# Designing an antibody Fv against a DUF5666 domain-containing protein from Flavilitoribacter nigricans

Target sequence: MSMTRLLAALGLFMLTLNACSAPEKAPDHFIKGTVEGIQNGKDGYTAKIKTEDNETYFVTVSTANLSDPTQYKAVEIGSVIEVQGDEWTMGEDKQITVRQMK

Starting heavy and light chains, each numbered sequentially: VH: QVQLLESGAVLARPGTSVKISCKASGFIDTYDIDHWVKQRPGQGLEWIGGNNAAFDRKMYDPKFQGRVTITADTSTSTVFMELSSLRSEDTAVYYCARGHDPNFYYWGQGTLVTVSS VL: DIQMTQSPSSLSASVGDRVTITCKASQDVGRFLSWYQQKPEKAPKSLIYYIDNLADGVPSRFSGSGSGTDYTLTISSLQPEDFATYYCLQHKKTPVTFGGGTKVEIK

In silico complex, binder last:
Amino acid sequence: MSMTRLLAALGLFMLTLNACSAPEKAPDHFIKGTVEGIQNGKDGYTAKIKTEDNETYFVTVSTANLSDPTQYKAVEIGSVIEVQGDEWTMGEDKQITVRQMK
Amino acid sequence: QVQLLESGAVLARPGTSVKISCKASGFIDTYDIDHWVKQRPGQGLEWIGGNNAAFDRKMYDPKFQGRVTITADTSTSTVFMELSSLRSEDTAVYYCARGHDPNFYYWGQGTLVTVSS
Amino acid sequence: DIQMTQSPSSLSASVGDRVTITCKASQDVGRFLSWYQQKPEKAPKSLIYYIDNLADGVPSRFSGSGSGTDYTLTISSLQPEDFATYYCLQHKKTPVTFGGGTKVEIK
Repeated sequence: MSMTRLLAALGLFMLTLNACSAPEKAPDHFIKGTVEGIQNGKDGYTAKIKTEDNETYFVTVSTANLSDPTQYKAVEIGSVIEVQGDEWTMGEDKQITVRQMK
Repeated sequence: QVQLLESGAVLARPGTSVKISCKASGFIDTYDIDHWVKQRPGQGLEWIGGNNAAFDRKMYDPKFQGRVTITADTSTSTVFMELSSLRSEDTAVYYCARGHDPNFYYWGQGTLVTVSS
Repeated sequence: DIQMTQSPSSLSASVGDRVTITCKASQDVGRFLSWYQQKPEKAPKSLIYYIDNLADGVPSRFSGSGSGTDYTLTISSLQPEDFATYYCLQHKKTPVTFGGGTKVEIK
């Protein structure tokens, strides 16, 4: 049996195994940053945060959007927060509708 | 409860500018994003630009870049859009919209701008 | 730019009919898809946000669904006040773009 036929069989087998074991959802991707600005609203706030990689995010936290409303925490300038949510952009400004926070 | 009231209709000449106001009544929410939307007669909706007034962050559709300026006066809950170098294709109704999570939740009544040569 | 292709551009329907309007995005817009209703000479009105959440005061006969690039607005039993033009919108990234609209007319 040629090396080529053996590699093709293993490749197909590996693909089927990977498809069967793939998780339903990727692990939650949390973004950690230091709060540089805060604007409060009636049901939450938007915080401008800076990551260690010098990336800026605008994250909006409200009890209505949190998967678990008891995670809600007020923040102040200088707080370090970790958030996960739905990402969108306004120009170059990265926005997060927060779903979870630590 | 939030109502957006826009300024009155404008008749303008080509090459001039127009500035439209949009005042929110009721509860003030400082993290809302302000949007402006154009609708030509008998046509669909077209986004002009947006402004995160709380953080002074603006974005414009490239088709309007250089001719449009969105500003805000948060003390009066009023947003403005200025459109310069007016042309006949700028004849349209201009809507303000406001919201955050979700965006575009509240809409103004629209301001008709007519550009006639 | 993300293009939103809305179908059909118009349809004729009777009171009580089930109406389905589709919106296809040129790339994945995630949950940042919303629907608006506009009657002649009136401002647009928020109908559905985040794919399937009804705006305040919107009757339960309206529903939204979809994911990725394919989204649907459904009116389960059309009422006289539902004859209007409907628009989808994505705000996943700027420029914010609307579908071309679907005019729902009396048959």

All structures and binding changes here are computational predictions, not measurements.

## Heavy threonine 30 to asparagine and asparagine 52 to aspartate

This variant is predicted to bind better than the start and becomes the running best. Heavy Thr30 hydrogen-bonded to the backbone of target Asn40, whereas Asn30 rests against target Gln39. Heavy position 52 only grazes target Met90 either way. Nearby, heavy Arg57 gains a hydrogen bond to target Gln95, so the benefit may be partly indirect.

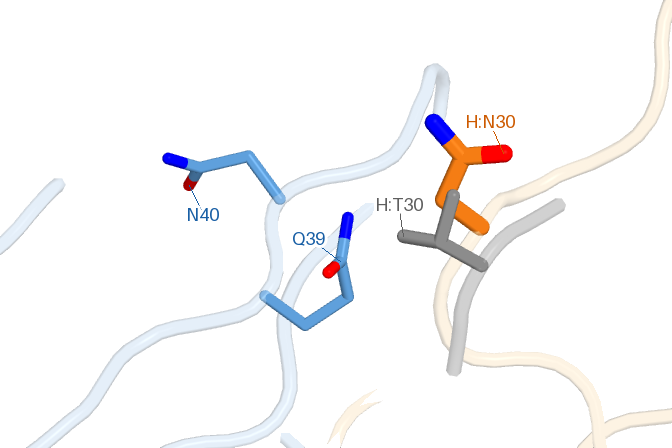
Heavy threonine 30 to asparagine beside target Gln39 and Asn40, with the old side chain gray, the new one orange and target residues blue. Here and below, any dashes link polar atoms that lie close in one sampled model; the text counts only contacts that most of the models share.

## Heavy tyrosine 31 to asparagine and histidine 100 to leucine; light asparagine 53 to aspartate and valine 96 to phenylalanine

These replacements are expected to enhance affinity, and all are carried forward. Heavy Asn31 trades the tyrosine's broad packing for hydrogen bonds to target Thr46 and the Gln39 backbone. Heavy Leu100 reaches target Thr60 and light Phe96 reaches target Trp88, where their predecessors had no stable contact. Light position 53 stays off the interface. The added nonpolar packing plausibly contributes.

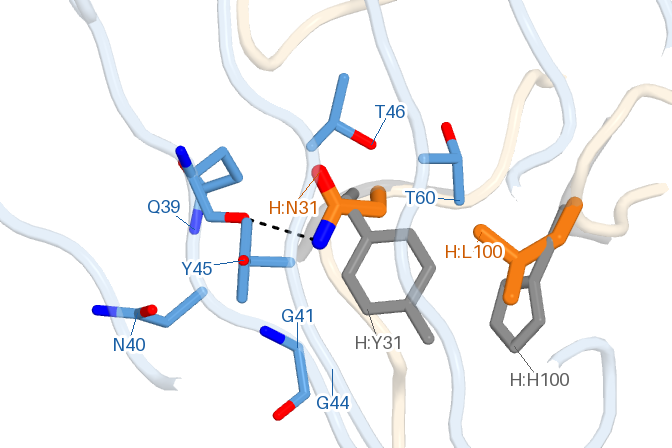
Heavy tyrosine 31 to asparagine and histidine 100 to leucine, with target Gln39, Tyr45, Thr46 and Thr60.

## Heavy asparagine 31 to aspartate, aspartate 52 to asparagine and phenylalanine 55 to tyrosine; light threonine 94 to proline

The combination is computed to be strongly unfavorable against the running best. Heavy Asp31 keeps the bond to target Thr46 but loses Gln39. Heavy Tyr55 adds backbone hydrogen bonds while giving up packing on target Gly37 and Ile38. Light Pro94 loses the threonine's bonds to the target Thr89 and Gly91 backbone, a likely cost, since proline has neither a backbone NH nor a hydroxyl.

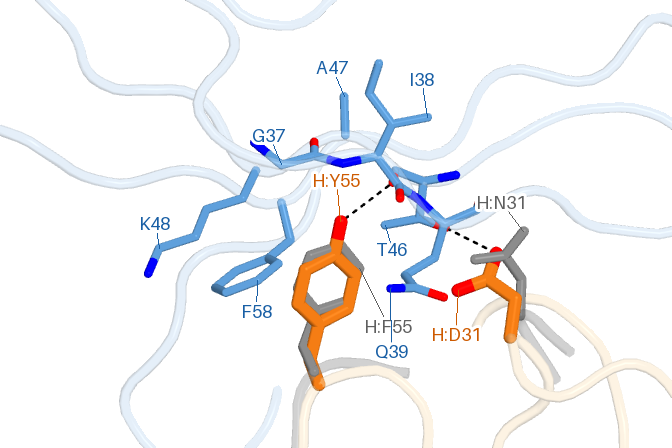
Heavy phenylalanine 55 to tyrosine and asparagine 31 to aspartate, with target Gly37, Ile38, Gln39 and Thr46.

## Heavy aspartate 52 to tyrosine; light phenylalanine 32 to isoleucine, tyrosine 50 to phenylalanine and phenylalanine 96 to isoleucine

This variant is predicted to bind far worse than the running best. Heavy Tyr52 leaves target Met90, light Ile32 loses target Asp86 and Glu87, and light Ile96 no longer reaches target Trp88. New packing by light Phe50 on target Asp86, Thr97 and Arg99 apparently cannot compensate.

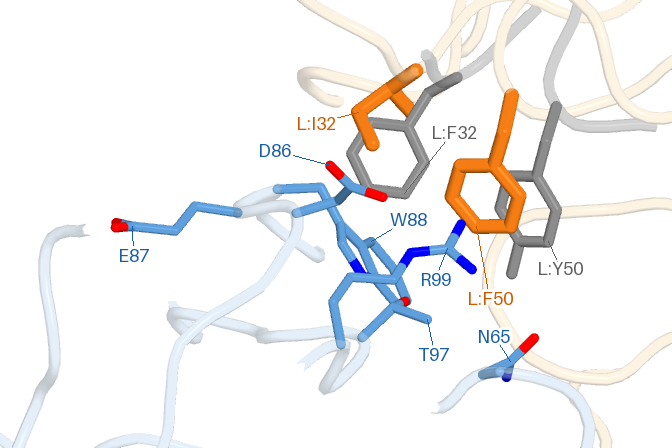
Light phenylalanine 32 to isoleucine and tyrosine 50 to phenylalanine, with target Asp86, Glu87, Trp88 and Arg99.

## Heavy aspartate 34 to threonine, aspartate 52 to valine and aspartate 101 to alanine; light phenylalanine 32 to leucine

Together these are expected to help, giving a new running best. Heavy Asp101 hydrogen-bonded to target Thr60, Asn65 and Thr97; Ala101 holds Thr97 through its backbone and touches target Trp88. Heavy Val52 offers target Met90 a nonpolar partner, light Leu32 retains target Asp86 and Trp88, and heavy Thr34 makes no lasting contact. Removing carboxylates may ease both desolvation and repulsion from this acidic target surface.

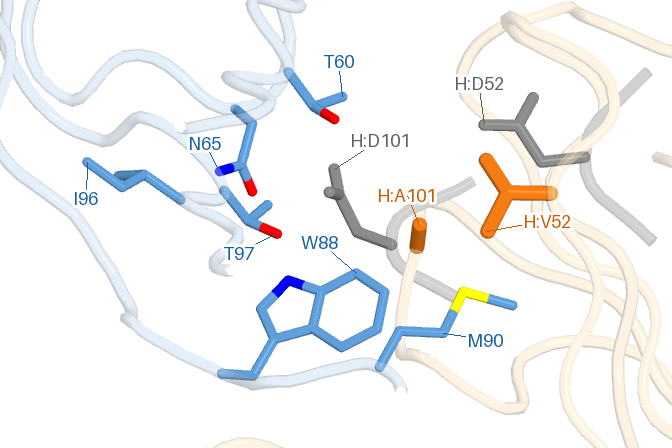
Heavy aspartate 101 to alanine and aspartate 52 to valine, with target Thr60, Trp88, Met90 and Thr97.

## Heavy phenylalanine 55 to methionine, lysine 58 to proline and leucine 100 to serine; light tyrosine 50 to valine

These replacements are predicted to be highly damaging, so the running best stands. Heavy Phe55 covered target Gly37, Ile38, Gln39, Thr46, Lys48 and Phe58; methionine keeps only Phe58 and adds Asp93. Heavy Ser100 loses the leucine's packing on target Thr60, Ser62, Asn65 and Thr97, and light Val50 falls short of target Asp86 and Arg99. Lost coverage is the likely cause.

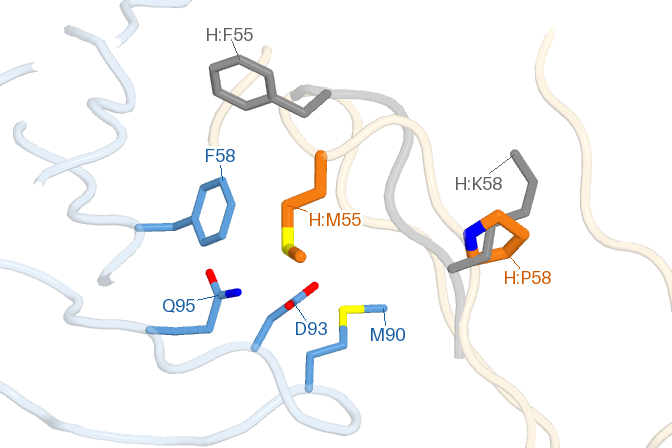
Heavy phenylalanine 55 to methionine and lysine 58 to proline near target Phe58, Met90 and Asp93, with the old binder overlaid on the new pose.

## Heavy leucine 100 to alanine; light leucine 32 to isoleucine

The pair is expected to reduce affinity relative to the running best. Light Ile32 preserves the contacts with target Asp86 and Trp88, but heavy Ala100 reaches none of the leucine's partners. That vacancy is the more obvious suspect.

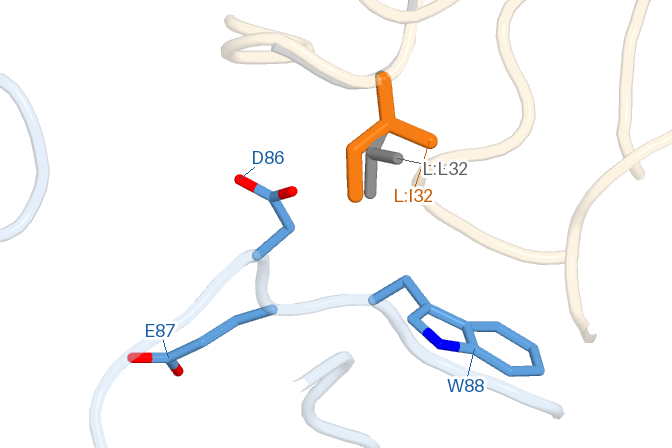
Light leucine 32 to isoleucine, with target Asp86, Glu87 and Trp88.

## Heavy leucine 100 to arginine and alanine 101 to isoleucine; light tyrosine 50 to glutamine and lysine 93 to methionine

Compared with the running best, this variant is computed to be unfavorable. Heavy Arg100 forms a salt bridge with target Asp43 and a hydrogen bond to Ser62, but abandons Thr60, Asn65 and Thr97. Heavy Ile101 loses the backbone bond to target Thr97. Light Gln50 exchanges ring packing for a hydrogen bond to target Arg99. The new polar contacts seem not to repay what is lost.

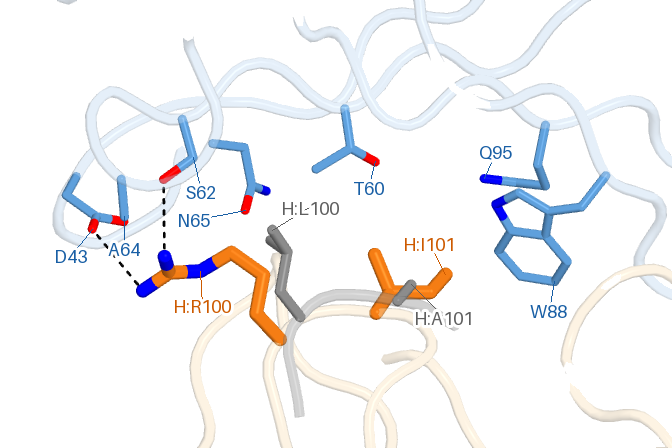
Heavy leucine 100 to arginine and alanine 101 to isoleucine, with target Asp43, Thr60, Ser62 and Trp88.

## Heavy valine 52 to isoleucine; light leucine 32 to valine, histidine 91 to tyrosine and lysine 93 to glutamine

This set is expected to hurt, leaving the running best in place. The shorter light Val32 only brushes target Asp86 and Trp88, which may explain the decline. Heavy Ile52 still meets target Met90, and light positions 91 and 93 remain marginal.

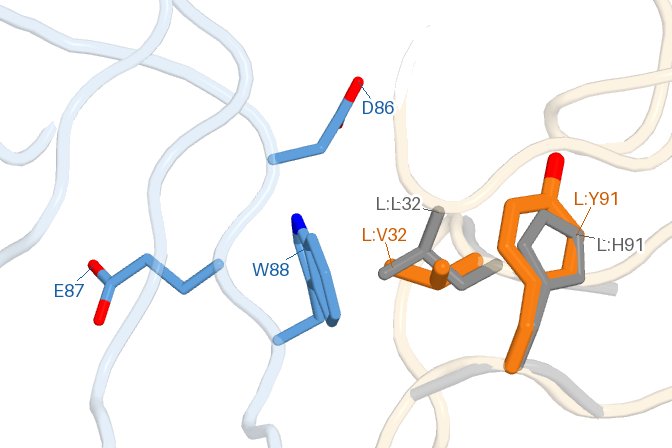
Light leucine 32 to valine and histidine 91 to tyrosine, with target Asp86, Glu87 and Trp88.

## Heavy asparagine 31 to serine and phenylalanine 55 to alanine; light arginine 31 to phenylalanine and phenylalanine 96 to tyrosine

These replacements are expected to reduce affinity sharply from the running best. Heavy Asn31 bonded to target Thr46 and the Val61 backbone; serine, probably too short, does neither. Heavy Ala55 vacates the ring's entire patch. Light Tyr96 swaps packing on target Trp88 for a bond to the Thr89 backbone, and light Phe31 scarcely meets the target.

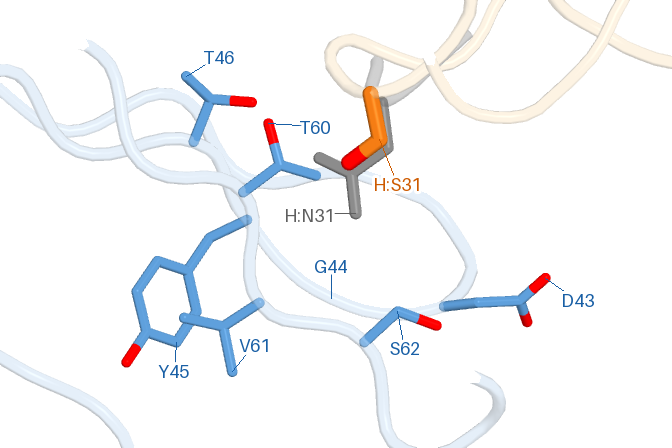
Heavy asparagine 31 to serine, with target Tyr45, Thr46, Thr60 and Val61.

## Heavy valine 52 to isoleucine and lysine 58 to histidine; light leucine 32 to phenylalanine and tyrosine 50 to isoleucine

The variant is predicted to bind worse than the running best. Light Phe32 adds contact with target Glu87, but light Ile50 loses target Asp86 and Arg99, suggesting that the tyrosine's reach matters. The replaced heavy positions contact the target much as before.

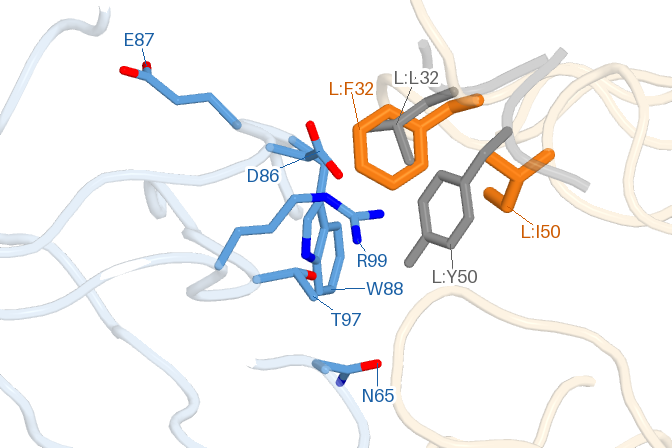
Light leucine 32 to phenylalanine and tyrosine 50 to isoleucine, with target Asp86, Glu87, Trp88 and Arg99.

## Heavy asparagine 30 to histidine and proline 102 to valine; light leucine 32 to arginine and lysine 93 to methionine

This combination is predicted to be very damaging and is not kept. The binder shifts, with heavy His30 lying against target Gly41, Gly44 and Tyr45 instead of holding Gln39 and the Asn40 backbone. Heavy Val102 and light Arg32 keep their predecessors' partners. The shift makes blame hard to assign.

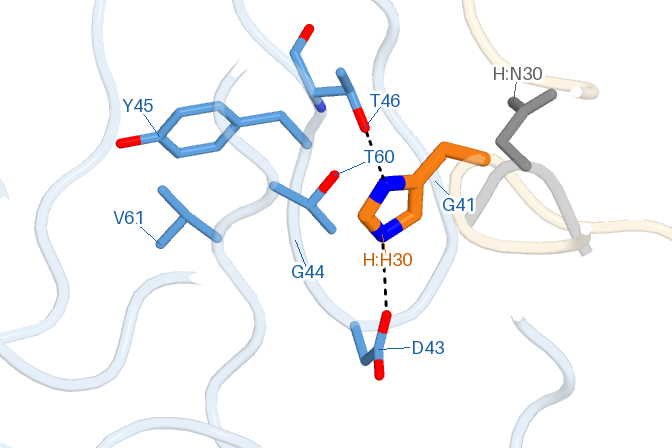
Heavy asparagine 30 to histidine near target Gly41, Gly44 and Tyr45, with the old binder overlaid on the new pose.

## Heavy asparagine 30 to aspartate and arginine 57 to tryptophan; light lysine 93 to serine and threonine 94 to glutamate

Against the running best, the result is computed to be highly unfavorable. Heavy Asp30 loses its hold on the target. Heavy Trp57 gains packing on target Met90 but forfeits the hydrogen bond to Gln95. Light Glu94 keeps the bond to target Gly91 while losing Thr89 and Met90. Every replacement also makes the binder more negative, probably a poor match here.

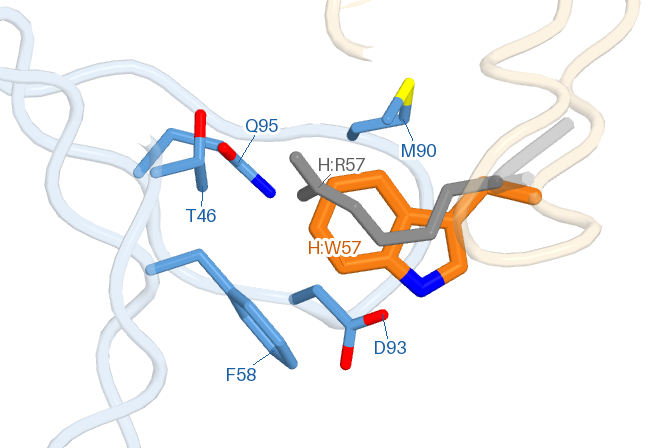
Heavy arginine 57 to tryptophan, with target Phe58, Met90, Asp93 and Gln95.

## Heavy aspartate 29 to asparagine, phenylalanine 55 to proline and leucine 100 to glycine; light arginine 31 to phenylalanine

These replacements are expected to hurt badly, and the running best is unchanged. Heavy Pro55 retains only target Gln39 and Thr46, and heavy Gly100 has no side chain to pack. In a shifted pose, heavy Asn29 bonds to target Ser62 and light Phe31 meets target Glu24, Lys25 and Ala26. Any relief from removing a charge near target Asp43 appears outweighed.

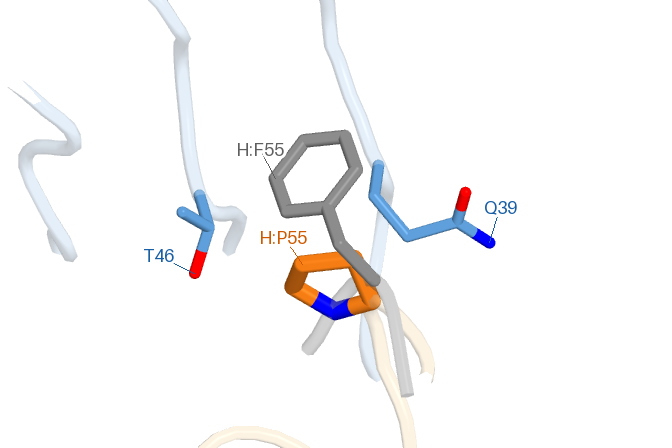
Heavy phenylalanine 55 to proline near target Gln39 and Thr46, with the old binder overlaid on the new pose.

## Heavy asparagine 30 to threonine, asparagine 31 to leucine and phenylalanine 55 to leucine; light tyrosine 50 to phenylalanine

This variant is predicted to bind worse than the running best. Heavy Thr30 preserves the bond to target Asn40, but heavy Leu31 cannot supply the asparagine's side-chain hydrogen bonds. Heavy Leu55 touches only target Phe58, and light Phe50 loosens from target Asp86 and Arg99. Hydrophobicity alone seems not to substitute for a flat ring at heavy 55.

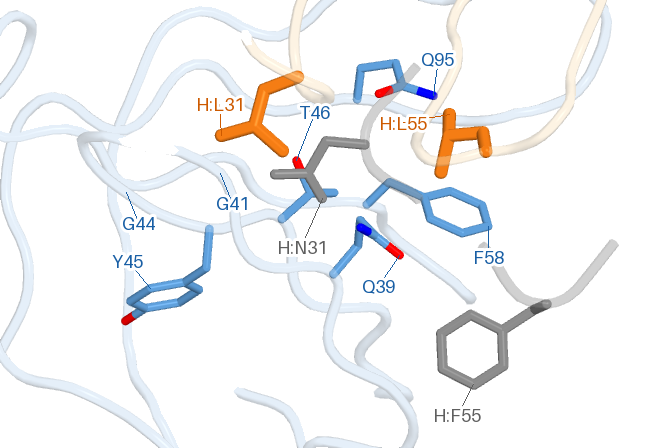
Heavy asparagine 31 to leucine and phenylalanine 55 to leucine, with target Gln39, Tyr45, Thr46 and Phe58.

## Heavy valine 52 to aspartate and alanine 53 to glutamine; light aspartate 53 to asparagine and histidine 91 to glutamine

The set is computed to be unfavorable and is dropped. Heavy Asp52 still meets target Met90, and the other replacements contact little or nothing, so direct contacts explain little. A charge beside methionine may be costly, and heavy Asn31 also loses its bonds to the target backbone.

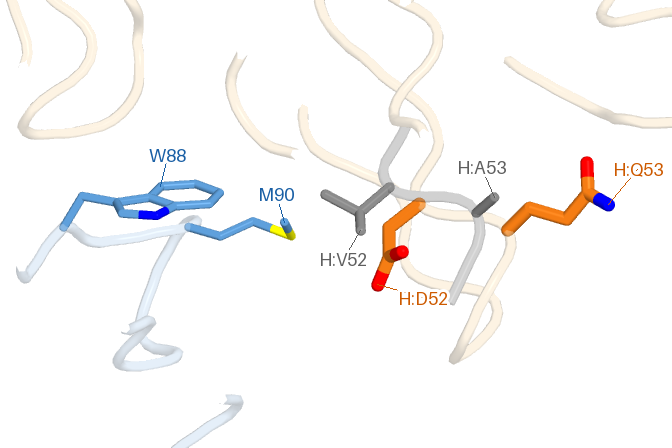
Heavy valine 52 to aspartate and alanine 53 to glutamine, with target Trp88 and Met90.

## The overall best design

The fifth variant, which includes the first and second, is the overall best and is predicted to bind far better than the start, with a confidently modelled interface.

Final sequences: VH: QVQLLESGAVLARPGTSVKISCKASGFIDNNDITHWVKQRPGQGLEWIGGNVAAFDRKMYDPKFQGRVTITADTSTSTVFMELSSLRSEDTAVYYCARGLAPNFYYWGQGTLVTVSS VL: DIQMTQSPSSLSASVGDRVTITCKASQDVGRLLSWYQQKPEKAPKSLIYYIDDLADGVPSRFSGSGSGTDYTLTISSLQPEDFATYYCLQHKKTPFTFGGGTKVEIK

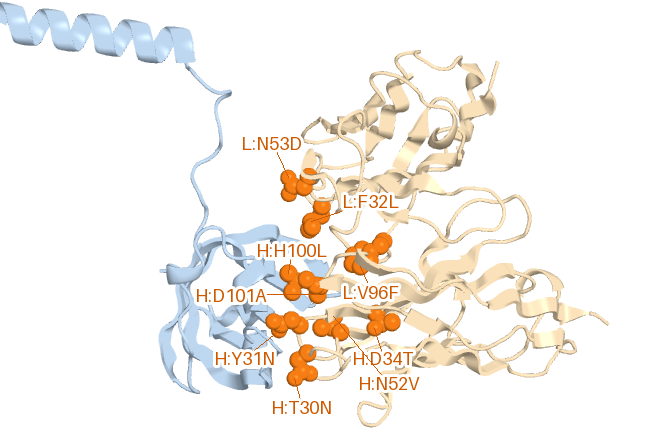
The final complex, with the target pale blue, the binder pale orange and side chains that differ from the start as orange spheres.

## What this target wants from a binder

Replacements came in groups, so individual preferences are inferences. The predictions favor phenylalanine at heavy 55, spread across the target strands bearing Gln39, Thr46 and Phe58, and leucine at heavy 100 against target Thr60 and Thr97. Around target Trp88 and Met90 they favor nonpolar side chains: heavy Val52, Ala101 and Pro102, and light Leu32 and Phe96. Light Tyr50 supplies the reach to target Asp86 and Arg99.

The favored polar contacts mostly grip exposed target backbone: heavy Asn30 at Asn40, heavy Asn31 at Thr46 and Val61, and light Lys92 and Thr94 along Glu87 to Gly91. Heavy Arg57 adds a bond to target Gln95.

The predictions argue against shrinking heavy 55 or 100, disturbing the hydrogen bonds of heavy 31 or light 94, adding negative charge to the final interface, and trading broad packing for an isolated salt bridge or hydrogen bond.